# Substitutions in a minibinder against an Asgard Mrr domain protein

The binder covered a largely hydrophobic patch of helix and strand side chains, bordered by loops and charged residues, on a restriction endonuclease type IV Mrr domain-containing protein from the Asgard group. It was an 89-residue minibinder that met this surface mainly through its second helix.

Target sequence: MVQRRSIVYLSTDNDDGNDLYQLAYSFFKEMGFEIKEQITLIGTSGKRYQFDMAIKTNFDDLEINEVLVKIINWKRAVGVDRLIRLERILNDLQNRKGLVISNSFSEPAIKFAKKHGLITYQREHLHPLSD

Starting binder sequence: MSREERLEREREREIEEIARELERLYERAKKYPEAAKDLRMPFFVLGSEIAMFNPKYPLDGELEKIKRSIRRLRRGVERVEEEERRRRQ

The two are predicted to dock like this:
């Protein structure tokens, strides 16, 4: 798996520093997901949580039909502390599936995400593969 | 070759085979884009989990969970294909 990547040539004129959200939206849109933006959910604790997107399908036979997306547009790598907080939020939302998008993640953050079933994407991975 | 290196290579072979099966399932599902549109999430999630898999340091049970997921996705694709055959009669 370590060598599984395709070369994707970016042809957009977007400013990468300001448009991580736009890249993510376009990525999910081209994959054909239904997207709800800027959603607020209430956890079992009664606390309110906001996510940048929820991407959905309607297929009932599979374990996962919705993914909650948080976008962290930092110049520095996202650390484990931020992902620990997100994992607690997802647990309060009855263990919903989460996905985090950032410019980069620290090694401990990636390890934590993998251990807890959080999907991580970096900016350079938000380009659709050519078919 | 050490025992750890043999295990790593075995896991690498297994995940590569699963990745190839995912690609084959994706090509089959693409033939029915409207009927298979709800399978896009399972393809995306499983593809992401395969990409994150580290054969050197896998989490306990991680590969078995991926194997269960690909089997479930295969059944989903087969269901789409069967439904489309019935609609064409």
């Amino acid at each position: 798996m370590v060598q599984r990547r395709s070369i994707v040539y970016l042809s957009t004129d977007n400013d990468d520093g300001n448009d991580l959200y736009q890249l993510a939206y376009s990525f999910f849109k081209e994959m054909g997901f239904e997207i709800k933006e800027q959603i607020t959910l209430i956890g079992t604790s009664g606390k309110r949580y906001q996510f940048d997107m929820a991407i959905k399908t309607n297929f009932d036979d599979l374990e996962i039909n919705e993914v909650l997306v948080k976008i962290i547009n930092w110049k520095r790598a996202v650390g484990v502390d931020r992902l620990i907080r997100l994992e607690r939020i997802l647990n309060d939302l009855q263990n919903r599936k989460g996905l985090v998008i950032s410019n980069s993640f620290s090694e401990p953050a990636i390890k934590f995400a993998k251990k807890h079933g959080l999907i991580t994407y970096q900016r350079e991975h938000l380009h659709p593969l050519s078919d | 070759m050490s025992r750890e290196e043999r295990l790593e290579r075995e896991r690498e072979r297994e995940i590569e085979e699963i990745a190839r099966e995912l690609e084959r399932l994706y090509e089959r599902a693409k033939k029915y884009p409207e009927a298979a549109k709800d399978l896009r999430m399972p393809f995306f999630v499983l593809g992401s989990e395969i990409a994150m898999f580290n054969p050197k340091y896998p989490l306990d049970g991680e590969l078995e969970k991926i194997k269960r997921s690909i089997r479930r996705l295969r059944r989903g694709v087969e269901r789409v294909e069967e439904e489309e055959r019935r609609r064409r009669q």

All structures and binding outcomes described here were predicted computationally, not measured.

## 1. Valine 45 to isoleucine

The predicted effect of changing valine 45 to isoleucine, in the binder's second helix, was favorable. Both side chains lay against target Ile64 and Ile119, but the binder shifted, and its Phe44 gained contacts with target Ile55 and Ile119 and a backbone hydrogen bond to Tyr121. The extra carbon may have seated the helix better, despite some lost packing elsewhere. This candidate became the best design so far.

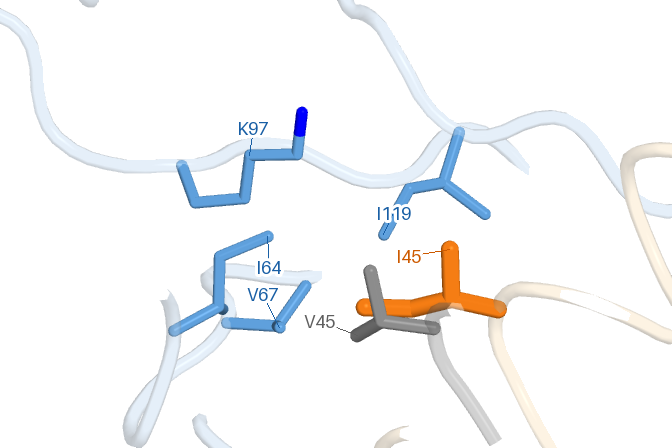
Valine 45 (old side chain, gray) to isoleucine (new, orange), with target Ile64, Val67, Lys97 and Ile119 (blue). Dashes in these pictures mark polar contacts in a single prediction; only those that persist from model to model count as bonds in the text.

## 2. Methionine 52 to leucine

With methionine 52 changed to leucine, modelled engagement of the target waned. At the end of the second helix, leucine kept the contact with target Ile110 and the backbone hydrogen bond to Lys114 but no longer reached Gln122, and the binder moved. A branched hydrophobic side chain may have suited this partly polar site poorly, and methionine was retained.

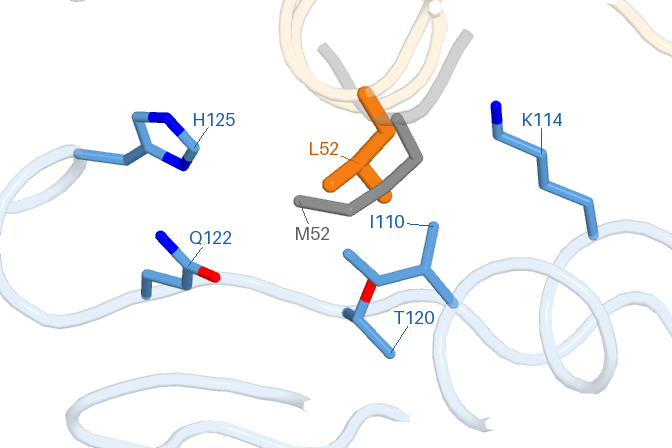
Methionine 52 to leucine, with target Ile110, Lys114 and Gln122.

## 3. Alanine 51 to serine

The candidate changing alanine 51 to serine was predicted to bind about as well as the best design so far. Either residue at this second-helix position rested against target His125. Although the pose shifted, the hydroxyl found no new partner, and alanine stayed.

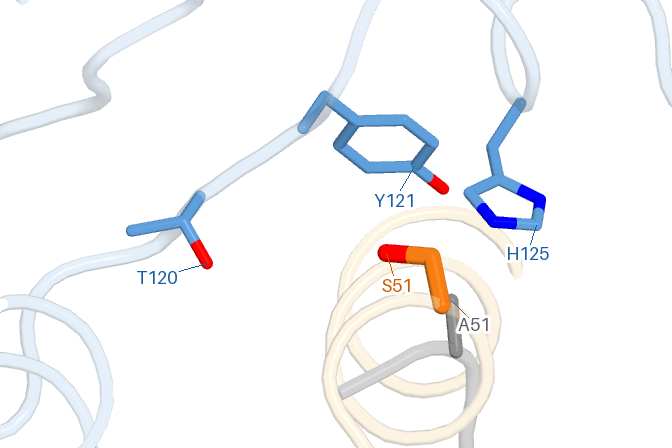
Alanine 51 to serine, with target Thr120, Tyr121 and His125.

## 4. Serine 48 to isoleucine

Changing serine 48 to isoleucine was expected to weaken binding greatly. From the second helix, serine had hydrogen-bonded to the backbone of target Thr120 and lain against Tyr121, with which it also shared a backbone hydrogen bond. The candidate could not be placed reliably and was dropped. Isoleucine lacks the hydroxyl and was plausibly too bulky so near the target strand.

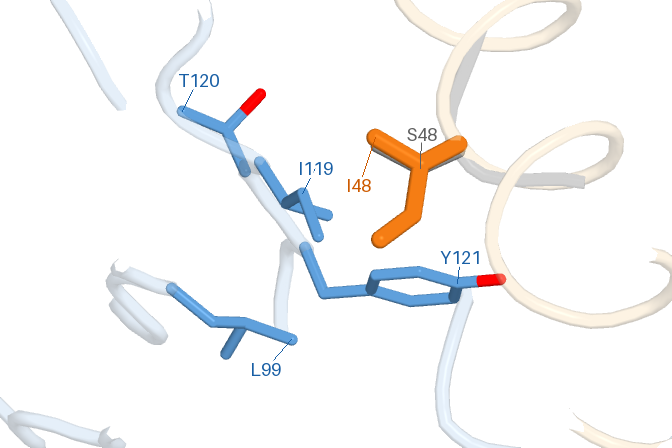
Serine 48 to isoleucine, overlaid on the earlier pose, with target Leu99, Ile119, Thr120 and Tyr121.

## 5. Phenylalanine 44 to tryptophan and leucine 59 to arginine

For the candidate changing phenylalanine 44 to tryptophan and leucine 59 to arginine, predicted binding deteriorated. Binder Phe44 had occupied a hydrophobic pocket that included target Phe27, Phe28, Met31, Phe33, Leu99 and Tyr121, while Leu59, in a binder loop, had touched target Lys114. Tryptophan may have overfilled the pocket, but no dependable pose emerged and the two effects could not be separated. Neither substitution was kept.

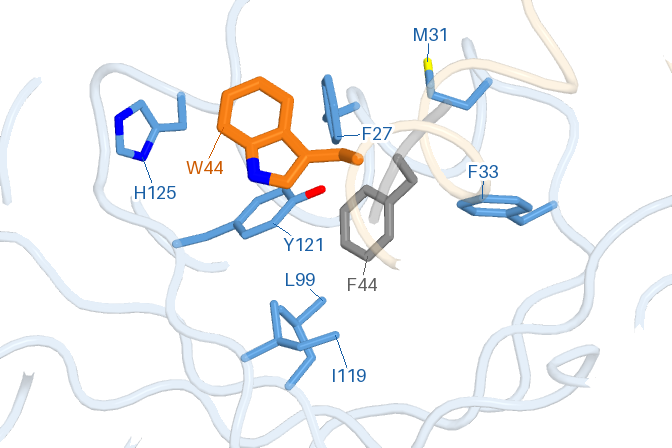
Phenylalanine 44 to tryptophan, with target Phe27, Met31, Phe33, Leu99 and Tyr121.

## 6. Isoleucine 45 to asparagine

With isoleucine 45 changed to asparagine, the complex was predicted to be far looser than with the best design so far. Isoleucine had covered target Ile64 and Ile119, whose side chains offer an amide no hydrogen bonds. The cost of burying a polar group there probably explained the result, although the new binding mode was uncertain. Isoleucine remained.

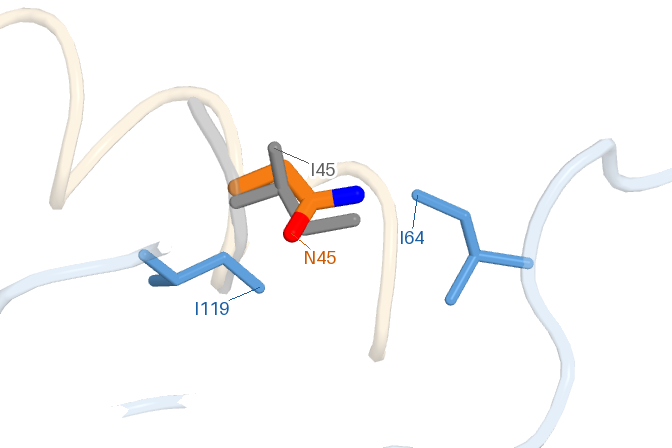
Isoleucine 45 to asparagine, overlaid on the earlier pose, with target Ile64 and Ile119.

## 7. Asparagine 54 to methionine

The computed effect of changing asparagine 54 to methionine was detrimental. This loop asparagine had only grazed target Glu107 and Lys114, and methionine made no lasting contact. The binder shifted, so that its Met41 lost target Ile64 and its Phe44 lost target Ile55 and Ile119. The harm may therefore have been indirect, and the substitution was set aside.

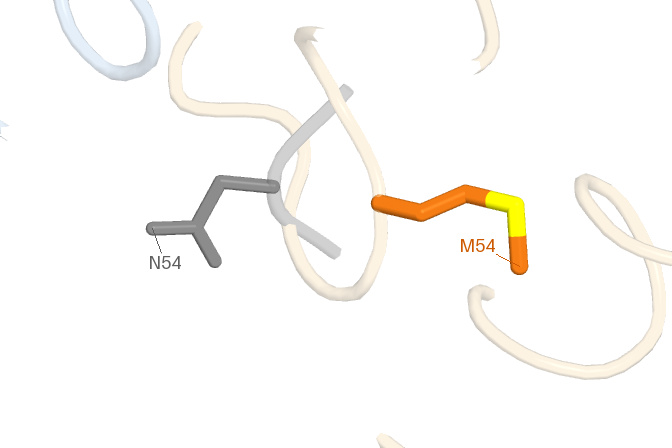
Asparagine 54 to methionine, with the old binder overlaid on the new pose and no target residue near enough to draw.

## 8. Serine 48 to threonine

Modelled engagement of the target fell sharply on changing serine 48 to threonine. Threonine retains a hydroxyl that could in principle bond to the backbone of target Thr120, yet the candidate found no convincing pose. This suggested that even one added methyl group was too much beside target Tyr121. Serine was kept.

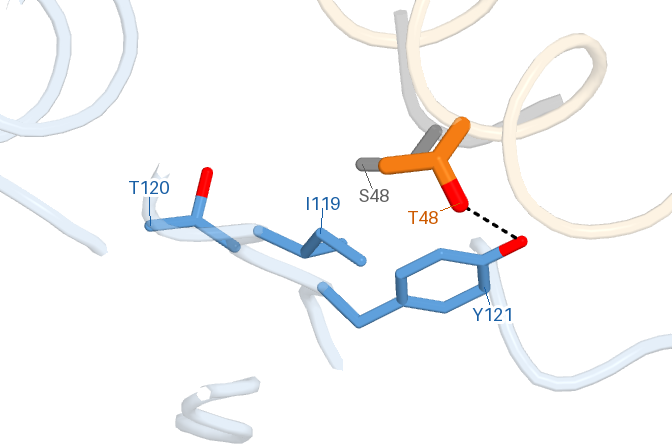
Serine 48 to threonine, with target Ile119, Thr120 and Tyr121.

## 9. Phenylalanine 53 to methionine and glutamate 62 to aspartate

The candidate changing phenylalanine 53 to methionine and glutamate 62 to aspartate was predicted to bind less tightly than the best design so far. Binder loop position 53 only brushed target Lys114 in either form. Glu62, in the binder's third helix, had formed a salt bridge with that lysine, which the shorter aspartate lost. The pose also shifted, breaking the bond from binder Ser48 to target Thr120. The lost bridge was a plausible cause, though not isolated, and both substitutions were dropped.

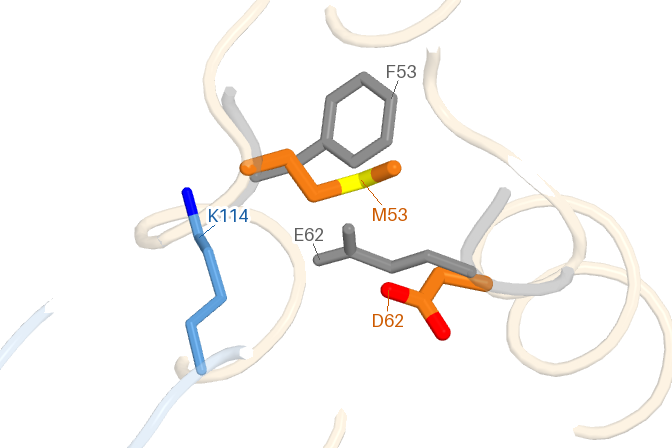
Glutamate 62 to aspartate and phenylalanine 53 to methionine, with target Lys114 and the old binder overlaid on the new pose.

## 10. Glutamate 23 to leucine and isoleucine 45 to glycine

Changing glutamate 23 to leucine and isoleucine 45 to glycine was expected to weaken binding severely. Leucine removed a first-helix negative charge near target Asp131, in principle a relief. Glycine, however, removed the side chain covering target Ile64 and Ile119, and it tends to destabilize helices. That loss may have dominated, but the effects were not separated and no reliable pose emerged. Neither substitution was carried forward.

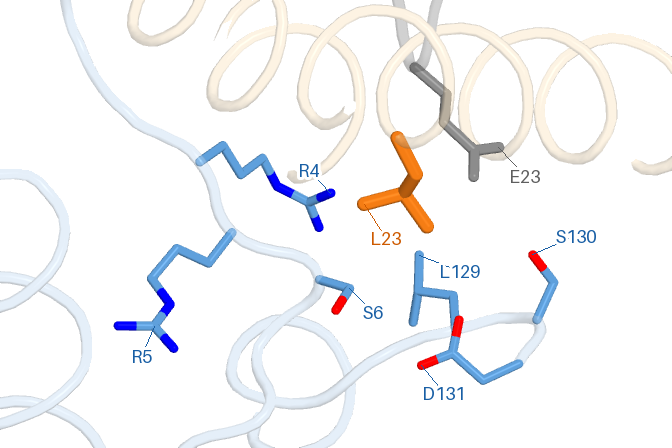
Glutamate 23 to leucine, with target Arg4, Arg5, Leu129 and Asp131.

## 11. Glutamate 27 to arginine and methionine 52 to asparagine

For the candidate changing glutamate 27 to arginine and methionine 52 to asparagine, predicted binding improved. Binder Asn52 preserved the contacts with target Ile110 and Lys114 and added hydrogen bonds to both the backbone and side chain of Thr120. Binder Asn54 gained a hydrogen bond to target Glu107, while Ile45 parted from target Ile64. First-helix position 27 made no consistent contact in either form. The new hydrogen bonds offered the more visible explanation, but neither substitution was tested alone. This candidate became the best design so far.

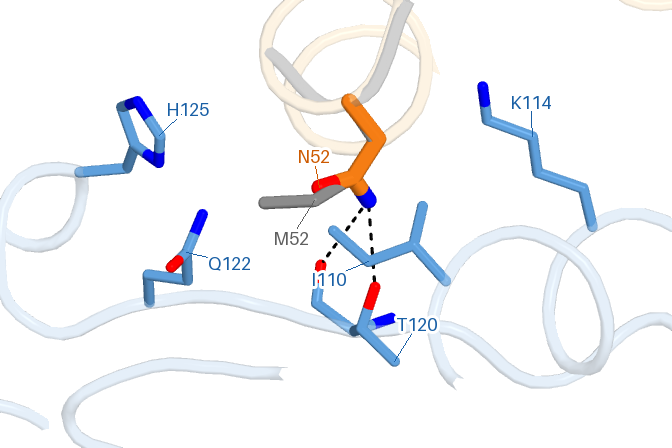
Methionine 52 to asparagine, with target Ile110, Lys114 and Thr120.

## 12. Phenylalanine 44 to leucine

With phenylalanine 44 changed to leucine, the complex was predicted to be far tighter than with the best design so far. Leucine still met target Phe27, Phe28, Met31, Phe33, Leu99 and Tyr121, but no longer Ile55 or Ile119. The contacts alone did not explain the gain, although a smaller, more adaptable side chain may have fitted the aromatic pocket with less strain. This candidate became the best design so far.

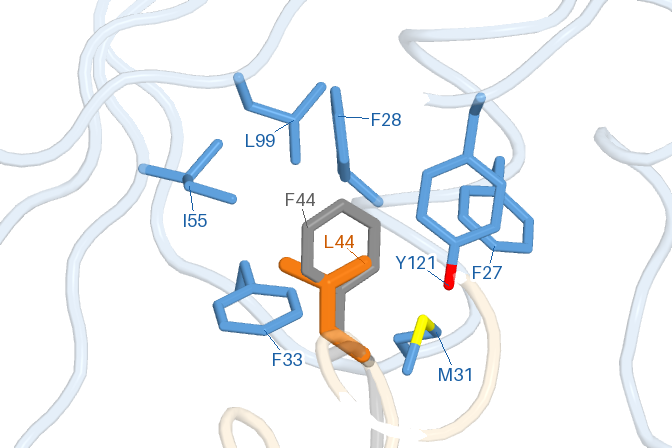
Phenylalanine 44 to leucine, with target Phe27, Phe28, Met31, Phe33, Leu99 and Tyr121.

## 13. Serine 48 to methionine

The predicted effect of changing serine 48 to methionine was strongly detrimental. Methionine spread across target Ile119, Thr120 and Tyr121 but gave up the hydrogen bond to the Thr120 backbone. Broader packing apparently could not replace the close polar fit of serine, which was retained.

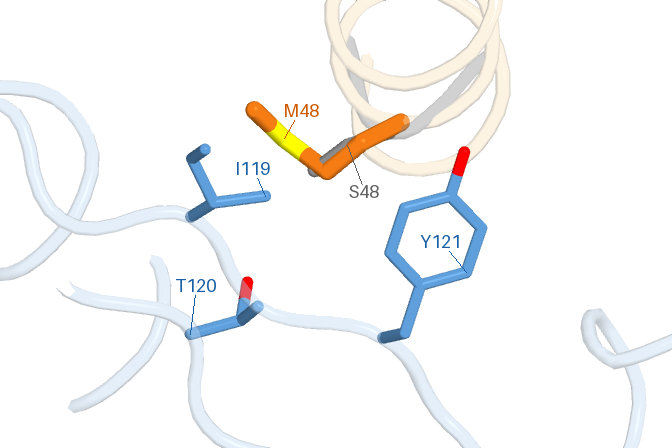
Serine 48 to methionine, with target Ile119, Thr120 and Tyr121.

## 14. Arginine 27 to asparagine and methionine 41 to phenylalanine

On changing arginine 27 to asparagine and methionine 41 to phenylalanine, modelled engagement persisted essentially unchanged. In the best design so far, Arg27 now touched target Ser130 and formed a salt bridge with Asp131; asparagine kept only the Ser130 contact. In the second helix, phenylalanine retained target Thr57 and Val67 while trading Phe33 and Phe59 for Ile64. The substitutions were either tolerated or offset each other, and neither was adopted.

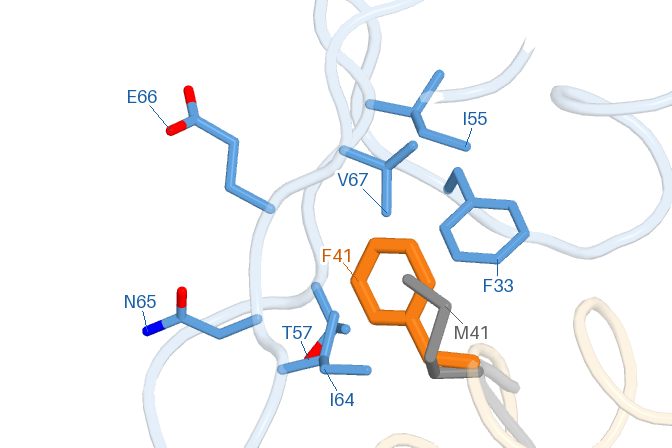
Methionine 41 to phenylalanine, with target Phe33, Thr57, Ile64 and Val67.

## 15. Tyrosine 26 to phenylalanine and arginine 40 to leucine

The candidate changing tyrosine 26 to phenylalanine and arginine 40 to leucine was predicted to bind about as well as the best design so far. The first-helix ring still lay against target Met31, Leu129 and Ser130 but lost its hydrogen bonds to Glu30, which also lost its salt bridge with binder Lys30. Second-helix Leu40 exchanged a hydrogen bond to the backbone of target Gly32 for added packing against Met31. These polar bonds may have contributed little, or the packing may have compensated. Neither substitution was kept.

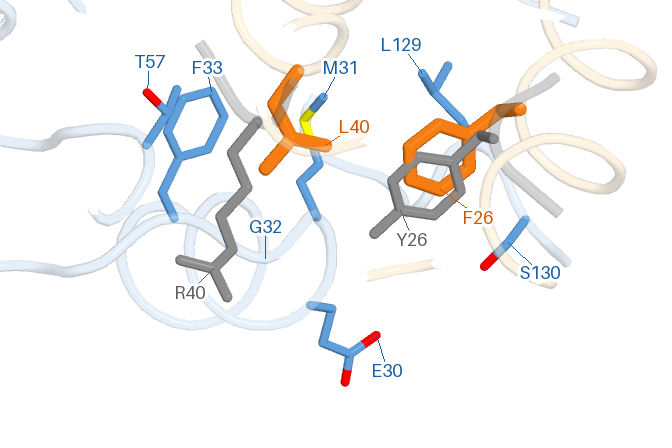
Arginine 40 to leucine and tyrosine 26 to phenylalanine, with target Glu30, Met31, Gly32 and Leu129.

## 16. Asparagine 54 to aspartate

Changing asparagine 54 to aspartate was expected to leave binding much as it was. The loop residue stayed in marginal contact with target Lys114 and lost its slight contact with Glu107. A polar side chain of similar size seemed acceptable at this edge, and asparagine stayed.

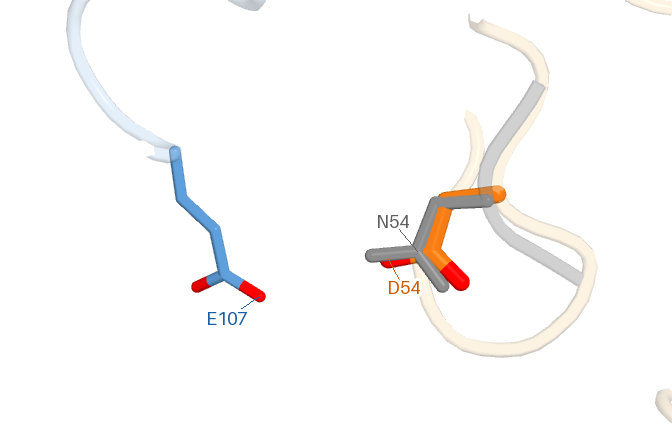
Asparagine 54 to aspartate, with target Glu107.

## The best design and what the target favored

Candidate 12 was the best overall and was predicted to bind far better than the start. It carried valine 45 to isoleucine, glutamate 27 to arginine, methionine 52 to asparagine and phenylalanine 44 to leucine.

Final binder sequence: MSREERLEREREREIEEIARELERLYRRAKKYPEAAKDLRMPFLILGSEIANFNPKYPLDGELEKIKRSIRRLRRGVERVEEEERRRRQ

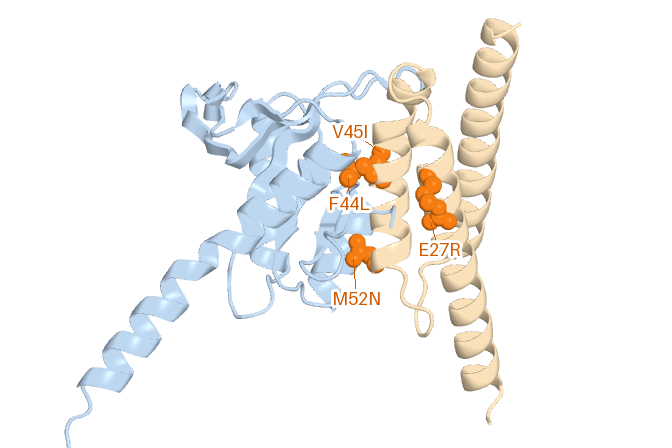
The final complex, with the target in pale blue, the binder in pale orange and side chains differing from the start as orange spheres.

The predictions favored an interface carried by the binder's second helix: leucine at 44 in the aromatic pocket, isoleucine at 45 against target Ile119, and serine at 48 bonded to the backbone of target Thr120. Asparagine at 52, also bonded to Thr120, was favored in combination with arginine at 27. Around this core, the best models had hydrophobic side chains at binder positions 41 and 59, an aromatic ring at 26, and a glutamate at 62 long enough to reach target Lys114.

The predictions argued most strongly against enlarging binder Ser48 or removing the hydrophobic side chain at 45. They also disfavored leucine at 52, methionine at 54, and the paired substitutions that included tryptophan at 44 or aspartate at 62.